Researcher: The target is a glycosyl transferase from Devosia, possibly just one domain: MPLPIFYINLASRPDRRDHVERQLDALGLAGTRIEAVTAADCAGIPGSPLNPGELACSRSHQKIWQLMIEQDIAAALILEDDVLLSEQLPAVLDDPNLLAGVDAIQMETRQTSAMVGRLVPSTAVGIGRGRLMSSSMGAAAYVMTKAFAKRLVVHPRADMLSPDMLLFGRPGSLFYQASIFQSVPALAIQLDQTSDGRRGPGRSDLDEHRALFASPETSRREPRWRRASRHWAHHLRLIATFAASGELWGARQYRLPLADDLQRLL
The starting nanobody is: QVQLVESGGGLVQPGGSLRLSCAASRSDLRFNIMGWYRQAPGKERESVASHLGDGTTGYADSVKGRFTISRDNAKNTVYLQMNSLKPEDTAVYYCTTFTFRSGKTSWGQGTQVTVSS

Modelled complex:
């Protein structure tokens, strides 16, 4: 059976729906629309540091995770509606070993660096994946198994972290606890990372909220010794987690590359 | 709309036990996440435990090994067995569920748990 594909879309954004559906159609793929949870649905919910828009994004991903459980969907590709997808994506999804030993696969990059374990090649030429060993932010395109989705919907921080921080970031710390892989090269990028996309469907109402609440630099106000101790704690945990299994063998720091077709759109 | 009614709170000495119950008003909640949050005076509300109806559970680190969440799907009731209680567990405990189809969260009224000698 082909891997199910879900995309998250607000009813108020038919431009983003058209954007993602045209791409899937051009790739010979079919996606199921999941209506996004709105910020209004999340207003007045206490006990989360996320603003209502961020919590709505988190709850939209959780909605798909629960759908996978309810409908007994063993694995799926999950998309946000402002993503650009590589022409290489269908070939990667057709790899019979795609899900072997996998809890989740990060398909996106925000063009940042991450530490990734030894690459396992895909049957798609020029594409591989490796264990994610540091943050690779973004939740606009990823593969997830139902088994992992079950653990996430009961996770105590599911409403406390944005989906990318929970799944692929150091704050969620799930790459220490689960088999989370990074596609190398990445097969997706959000439109807001391209100059053309920022003027059209890539514009996000959440970006204004993120800017207002973007004080991720609270760590810059910390004493240097506290930041240094977290740095060393991360390295010690990395070694403790991966050294005994041999997964550090062949691990590299990557400036995460994009698939060639996507790179040309930058 | 799901209505949630908590019970079982009270005063207990450190090291004691309490069992909280939360009854839901609707019968078709098999795949909804049901869980417990708590809010101590002057603190933000925090997740304590969650139960997906198939037996999958999640716990906050502060309660692992001491608290057990369970669920009786036939009665639409979730339970929180709280053992080895500490003064730090003093809080109002809220039952919650996320209704997958609507995307909305329902909250109970809360039940007070006080751990004090």
């Amino acid at each position: 059976m082909p891997l199910p594909i879900f995309y998250i879309n607000l009813a108020s954004r038919p431009d983003r729906r058209d954007h993602v559906e045209r791409q899937l159609d051009a790739l010979g793929l079919a996606g199921t629309r999941i209506e996004a949870v709105t910020a209004a649905d999340c207003a007045g919910i206490p006990g989360s540091p996320l603003n209502p828009g961020e919590l709505a994004c988190s709850r939209s991903h959780q909605k798909i995770w629960q759908l996978m459980i309810e409908q007994d969907i063993a694995a799926a590709l999950i998309l946000e509606d402002d993503v650009l997808l590589s022409e290489q994506l269908p070939a990667v999804l057709d790899d019979p070993n795609l899900l072997a030993g996998v809890d989740a696969i990060q398909m996106e990059t925000r063009q940042t660096s991450a530490m990734v374990g030894r690459l396992v090649p895909s049957t798609a030429v020029g594409i591989g994946r490796g264990r994610l060993m540091s943050s690779s932010m973004g939740a606009a395109a990823y593969v997830m198994t139902k088994a992992f989705a079950k653990r996430l919907v009961v996770h105590p921080r599911a409403d406390m972290l944005s989906p990318d921080m929970l799944l692929f970031g150091r704050p969620g710390s799930l790459f220490y606890q689960a088999s989370i892989f990074q596609s190398v090269p990445a097969l997706a990028i959000q439109l807001d990372q391209t100059s053309d996309g920022r003027r059209g469907p890539g514009r996000s109402d959440l970006d204004e909220h993120r800017a207002l609440f973007a004080s991720p630099e609270t760590s810059r106000r910390e004493p240097r010794w506290r930041r240094a101790s977290r740095h060393w704690a991360h390295h010690l945990r990395l070694i403790a987690t991966f050294a005994a299994s041999g997964e550090l063998w062949g691990a590299r720091q990557y400036r995460l590359p994009l698939a060639d077709d996507l790179q040309r759109l930058l | 709309q799901v209505q949630l009614v908590e019970s079982g709170g009270g005063l207990v000495q450190p090291g004691g036990s309490l069992r909280l119950s939360c009854a839901a008003s609707r019968s078709d909640l098999r795949f909804n996440i049901m869980g417990w949050y708590r809010q101590a005076p002057g603190k933000e509300r925090e997740s304590v435990a969650s139960h997906l109806g198939d037996g999958t559970t999640g716990y906050a680190d502060s309660v692992k090994g001491r608290f057990t969440i369970s669920r009786d799907n036939a009665k639409n009731t979730v339970y929180l067995q709280m053992n080895s209680l500490k003064p730090e567990d003093t809080a109002v405990y809220y039952c919650t569920t996320f209704t997958f189809r609507s995307g909305k969260t329902s909250w109970g009224q809360g039940t007070q748990v006080t751990v004090s000698s």
How does it sit?

Modeller: All structures and outcomes here are computed predictions, judged at the interface, not measurements. Numbering runs sequentially along each chain.

The nanobody's CDR3 lies against a target helix: Phe98 meets Arg59 and Gln66, Phe100 spans Lys63, Gln66, Leu67 and Glu70, Arg101 pairs with Glu70, and Thr105 hydrogen-bonds to Arg59. CDR1 also reaches this helix, CDR2 covers the target's Lys150 and Val154, and the framework touches its Pro46, Pro156 and Asp159.

Researcher: The first trial changes isoleucine 33 to methionine in CDR1 and aspartate 54 to asparagine in CDR2.

Modeller: The pair ranks far worse, with no reliable placement. Ile33 originally touches the target's Gln66 and Val153, while Asp54 forms a salt bridge with its Lys150. Asparagine removes that charge, but either substitution could be responsible.

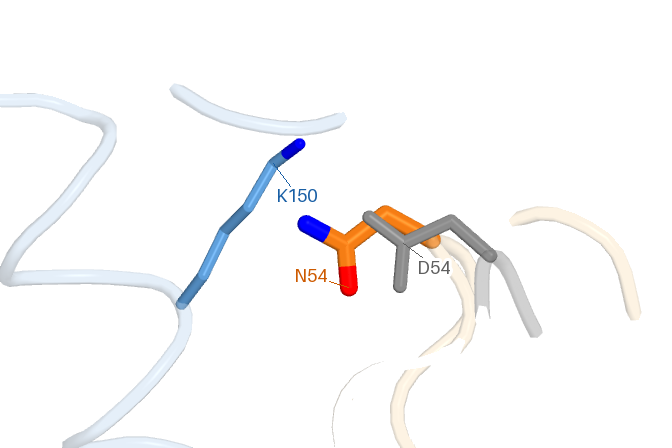
Aspartate 54 to asparagine on the earlier pose near Lys150, with the old side chain gray, the new orange and target residues blue. Only one of the repeated predictions is pictured each time, with dashes for its possible hydrogen bonds; a bond that most other predictions lack is treated as absent in the text.

Researcher: What about glycine 58 to tryptophan in CDR2, with phenylalanine 100 to tyrosine in CDR3?

Modeller: The calculation strongly disfavors them, leaving the pose uncertain. Gly58 only grazes the target's Val154. Tryptophan adds bulk there, and tyrosine adds a hydroxyl to a ring already fitted against the helix. Their effects cannot be separated.

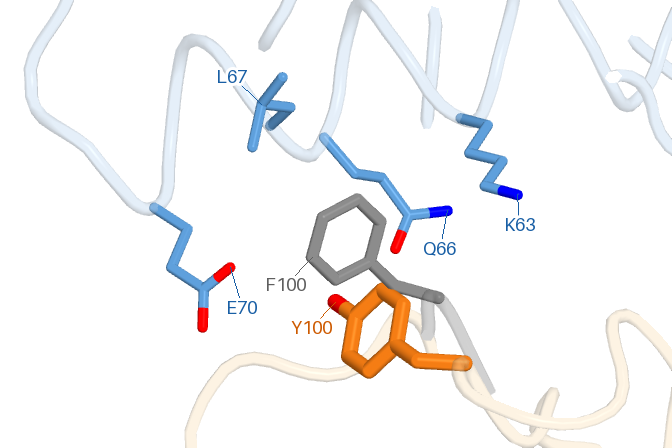
Phenylalanine 100 to tyrosine on the earlier pose, beside target Lys63, Gln66, Leu67 and Glu70.

Researcher: And phenylalanine 31 to arginine in CDR1, with threonine 57 to tryptophan in CDR2?

Modeller: Far inferior by the score. Phe31 rests against the target's Glu70 and Thr57 skims its Val154. Arginine could in principle pair with glutamate, but no dependable pose emerges to show that.

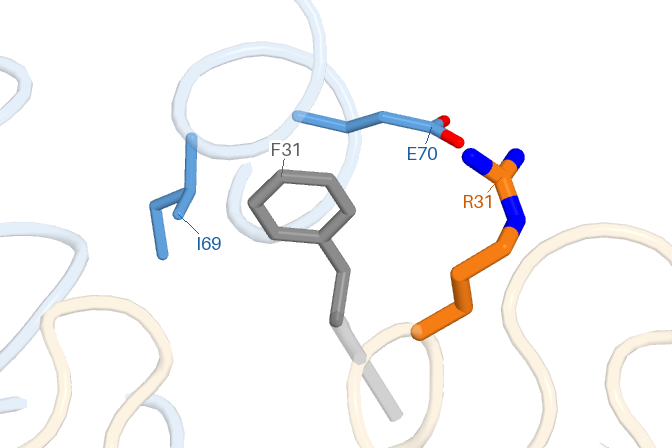
Phenylalanine 31 to arginine on the earlier pose, near target Ile69 and Glu70.

Researcher: Threonine 56 to isoleucine, in CDR2?

Modeller: It is predicted to be very damaging in this design. Thr56 leans on the target's Lys150, and isoleucine replaces its hydroxyl with hydrocarbon. With the variant's placement unresolved, the contacts offer no explanation.

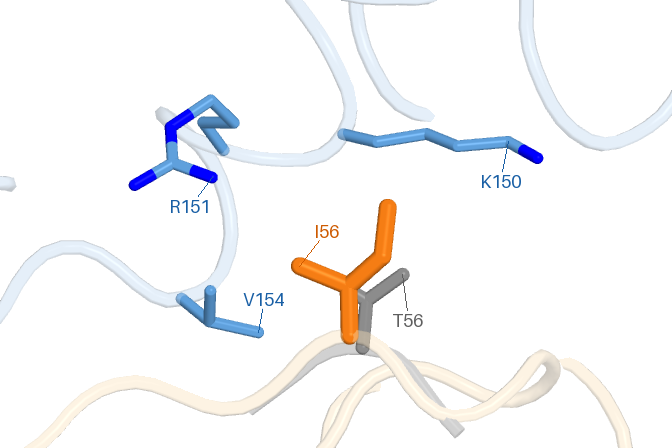
Threonine 56 to isoleucine on the earlier pose, near target Lys150, Arg151 and Val154.

Researcher: Isoleucine 33 to leucine, together with threonine 56 to tryptophan?

Modeller: That ranks worse, without a trustworthy pose. Leucine rearranges the branching beside the target's Gln66 and Val153, while tryptophan brings a large ring toward its Lys150. Neither can be blamed individually.

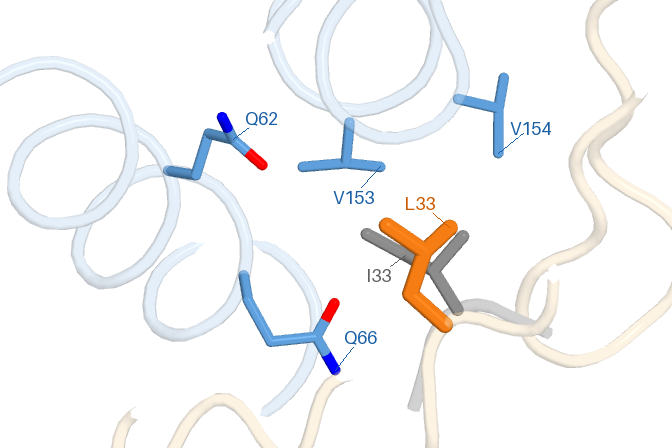
Isoleucine 33 to leucine, with target Gln62, Gln66, Val153 and Val154.

Researcher: Phenylalanine 31 to glutamate?

Modeller: It is predicted to bind far worse. The pose is uncertain, but replacing the ring beside the target's Glu70 with another negative charge plausibly causes repulsion.

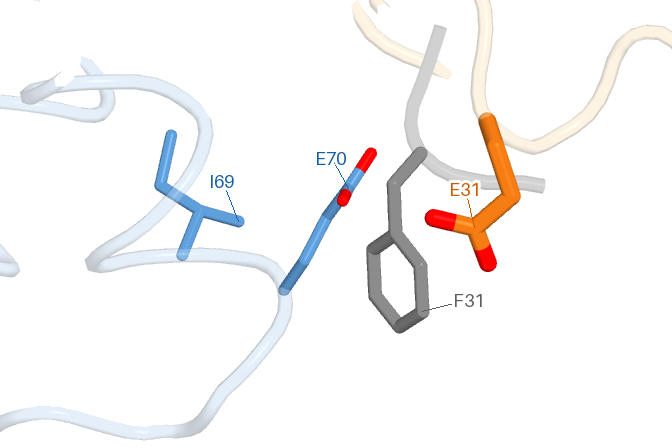
Phenylalanine 31 to glutamate, with target Ile69 and Glu70.

Researcher: Glycine 58 to isoleucine?

Modeller: Strongly disfavored by the calculation, with no settled placement. A branched side chain may not fit by the target's Val154, or the binder's backbone may need glycine's flexibility.

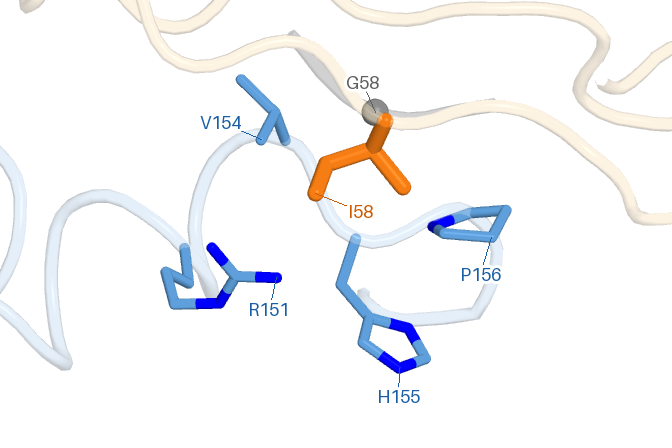
Glycine 58 to isoleucine on the earlier pose, near target Val154, His155 and Pro156.

Researcher: Leucine 52 to lysine, in CDR2?

Modeller: This ranks far worse and yields no reliable pose. Leu52 nestles against the target's Ile69 and Lys150, so lysine probably spoils a hydrophobic contact while bringing positive charges together.

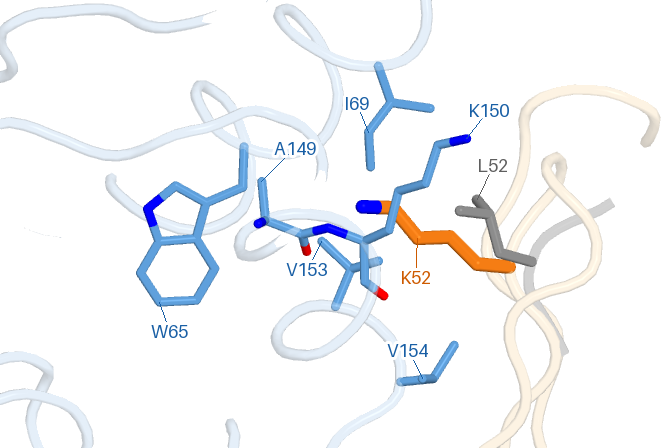
Leucine 52 to lysine on the earlier pose, near target Trp65, Ile69, Lys150 and Val153.

Researcher: Serine 50 to tyrosine, also in CDR2?

Modeller: It is predicted to be highly damaging. Small Ser50 already touches the target's Val154, so a ring may lack room, though the variant's position is unresolved.

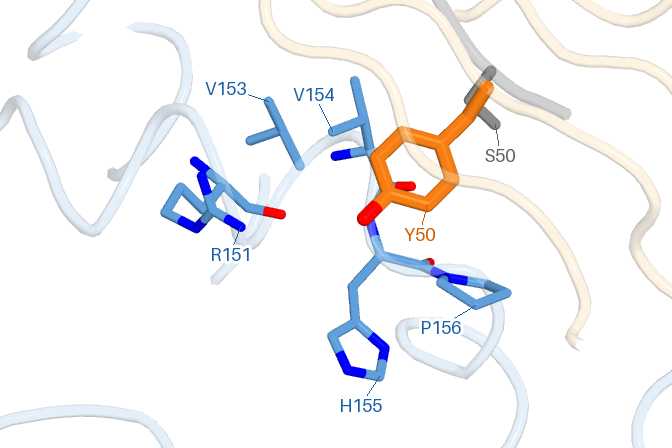
Serine 50 to tyrosine on the earlier pose, near target Val153, Val154 and Pro156.

Researcher: Glycine 58 to valine?

Modeller: Far inferior by the score, again without a dependable pose. Even this smaller side chain seems unwelcome by the target's Val154, consistent with crowding or backbone strain. The starting sequence remains the working design.

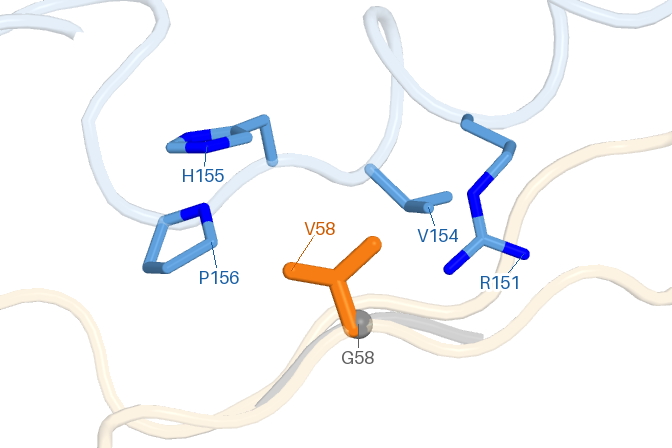
Glycine 58 to valine on the earlier pose, near target Val154, His155 and Pro156.

Researcher: Phenylalanine 31 to lysine, with isoleucine 33 to leucine?

Modeller: The pair ranks better and becomes the working design. Lys31 only brushes the target's Glu70, though its charge may suit that neighborhood. Leu33 keeps the target's Val153 but releases Gln66. Elsewhere, the binder's Lys104 gains a salt bridge to Asp41, its Thr56 reaches Val154, and its Phe98 reaches Lys63. This suggests a subtle reseating, which this trial cannot credit to either substitution alone.

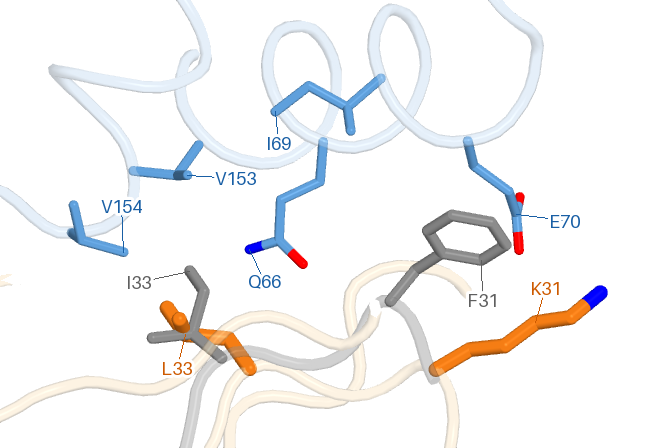
Phenylalanine 31 to lysine and isoleucine 33 to leucine, with target Gln66, Glu70 and Val153.

Researcher: From there, threonine 105 to isoleucine in CDR3?

Modeller: It is predicted to bind worse. Thr105 touches the target's Ile45 and hydrogen-bonds to its Arg59; isoleucine, lacking a hydroxyl, merely rests against Arg59. The binder's Phe98 gains Gln62, but its Trp107 loses Ile45, and its Arg101 and Lys104 lose their salt bridges. The hydrogen bond may therefore help position the loop.

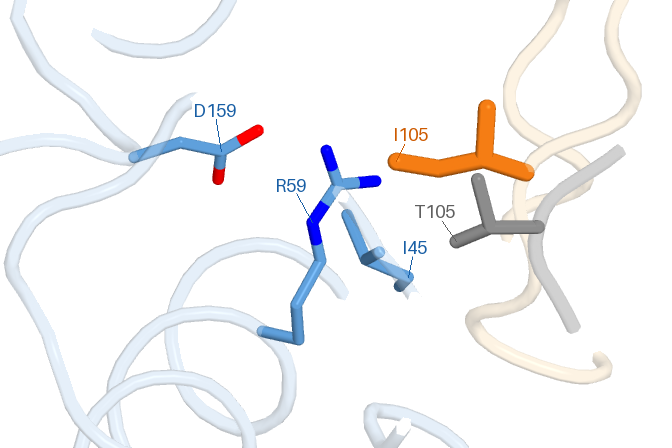
Threonine 105 to isoleucine, with target Ile45, Arg59 and Asp159.

Researcher: What if we revert leucine 33 to isoleucine?

Modeller: The calculation disfavors it. Ile33 adds the target's Gln66 to the Val153 contact, and some packing returns elsewhere, but both CDR3 salt bridges disappear, as does the contact between binder Thr56 and target Val154. This isolates leucine's benefit alongside Lys31, perhaps because its shape lets the other loops settle. Leu33 stays.

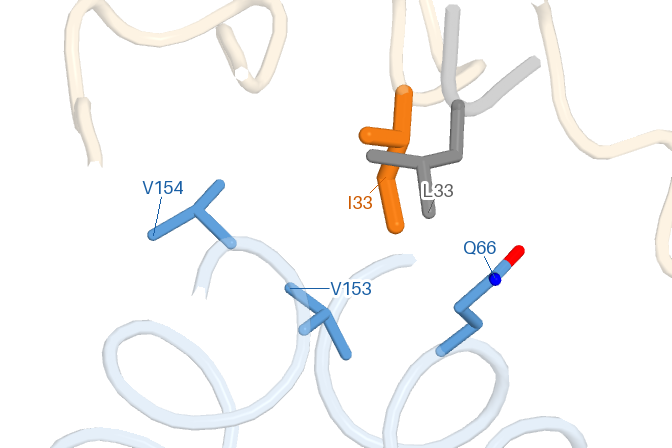
Leucine 33 to isoleucine, with target Gln66, Val153 and Val154.

Researcher: Aspartate 54 to asparagine, with phenylalanine 100 to proline?

Modeller: Together they rank far worse, with no reliable placement. Asparagine gives up the charge pairing with the target's Lys150, while proline removes the ring lying along its helix and constrains the backbone. Either could contribute.

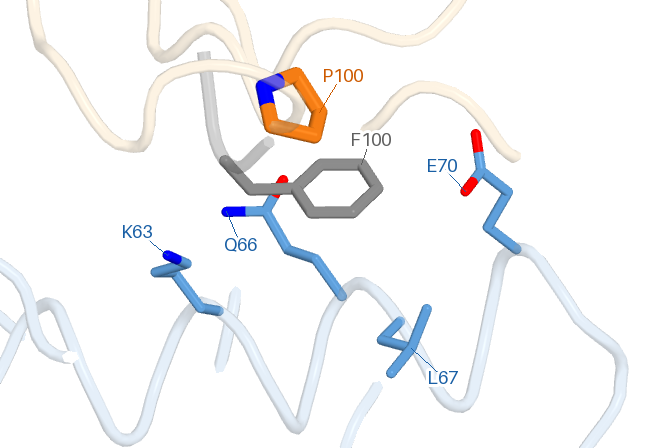
Phenylalanine 100 to proline on the earlier pose, beside target Lys63, Gln66, Leu67 and Glu70.

Researcher: Threonine 56 to isoleucine, now with Lys31 and Leu33 present?

Modeller: It is predicted to be highly advantageous and joins the working design. Where Thr56 touches only the target's Val154, Ile56 also meets Lys150, plausibly against the hydrocarbon part of that side chain. The binder's Trp107 gains Gly44, although its Asp54 loses the bridge to Lys150. The same substitution ranks far worse in the starting design, so its value appears to depend on the CDR1 changes.

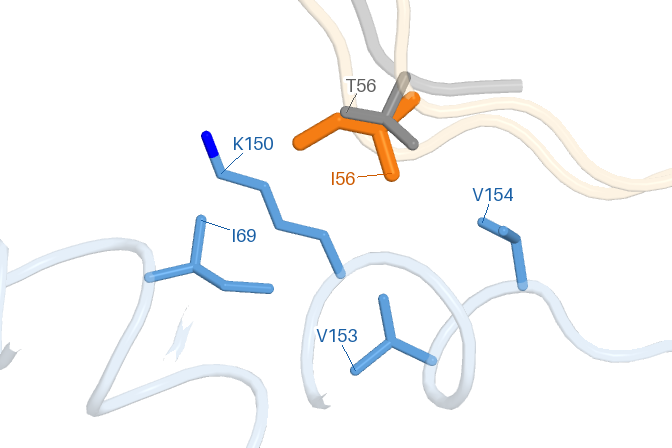
Threonine 56 to isoleucine, with target Ile69, Lys150, Val153 and Val154.

Researcher: Threonine 99 to asparagine, in CDR3?

Modeller: Superior by the score, and it is carried forward. Neither side chain makes a lasting target contact, so the interface does not explain the gain.

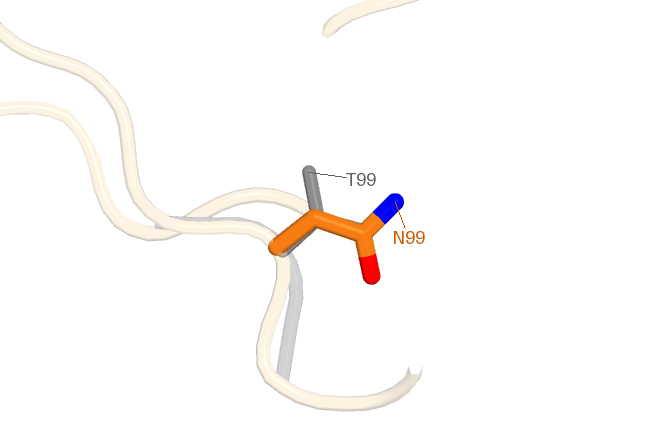
Threonine 99 to asparagine, with no target residue close enough to draw.

Researcher: Which design is best overall?

Modeller: The one carrying Lys31, Leu33, Ile56 and Asn99, which ranks far better than the start and has a confidently predicted interface: QVQLVESGGGLVQPGGSLRLSCAASRSDLRKNLMGWYRQAPGKERESVASHLGDGITGYADSVKGRFTISRDNAKNTVYLQMNSLKPEDTAVYYCTTFNFRSGKTSWGQGTQVTVSS

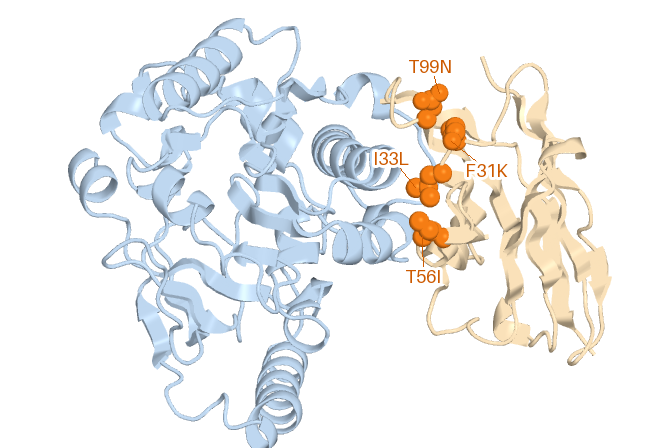
The final complex, target pale blue and binder pale orange, with side chains differing from the start as orange spheres.

Researcher: What does this target want from a binder?

Modeller: The predictions favor hydrophobic CDR2 side chains, with Leu52 against the target's Ile69 and Ile56 against its Lys150 and Val154, the latter once Lys31 and Leu33 are present. The best design's CDR3 keeps aromatic Phe98 and Phe100 along the helix, positive Arg101 and Lys104 opposite the target's Glu70 and Asp41, and Thr105's hydroxyl on its Arg59. Framework Arg45, Ser47 and Trp107 cover the target's Gly44 to Gly47 loop and Pro156.

In the binder, the predictions argue against glutamate at 31, lysine at 52, bulk at 50, replacing Gly58, and losing the hydroxyl at 105.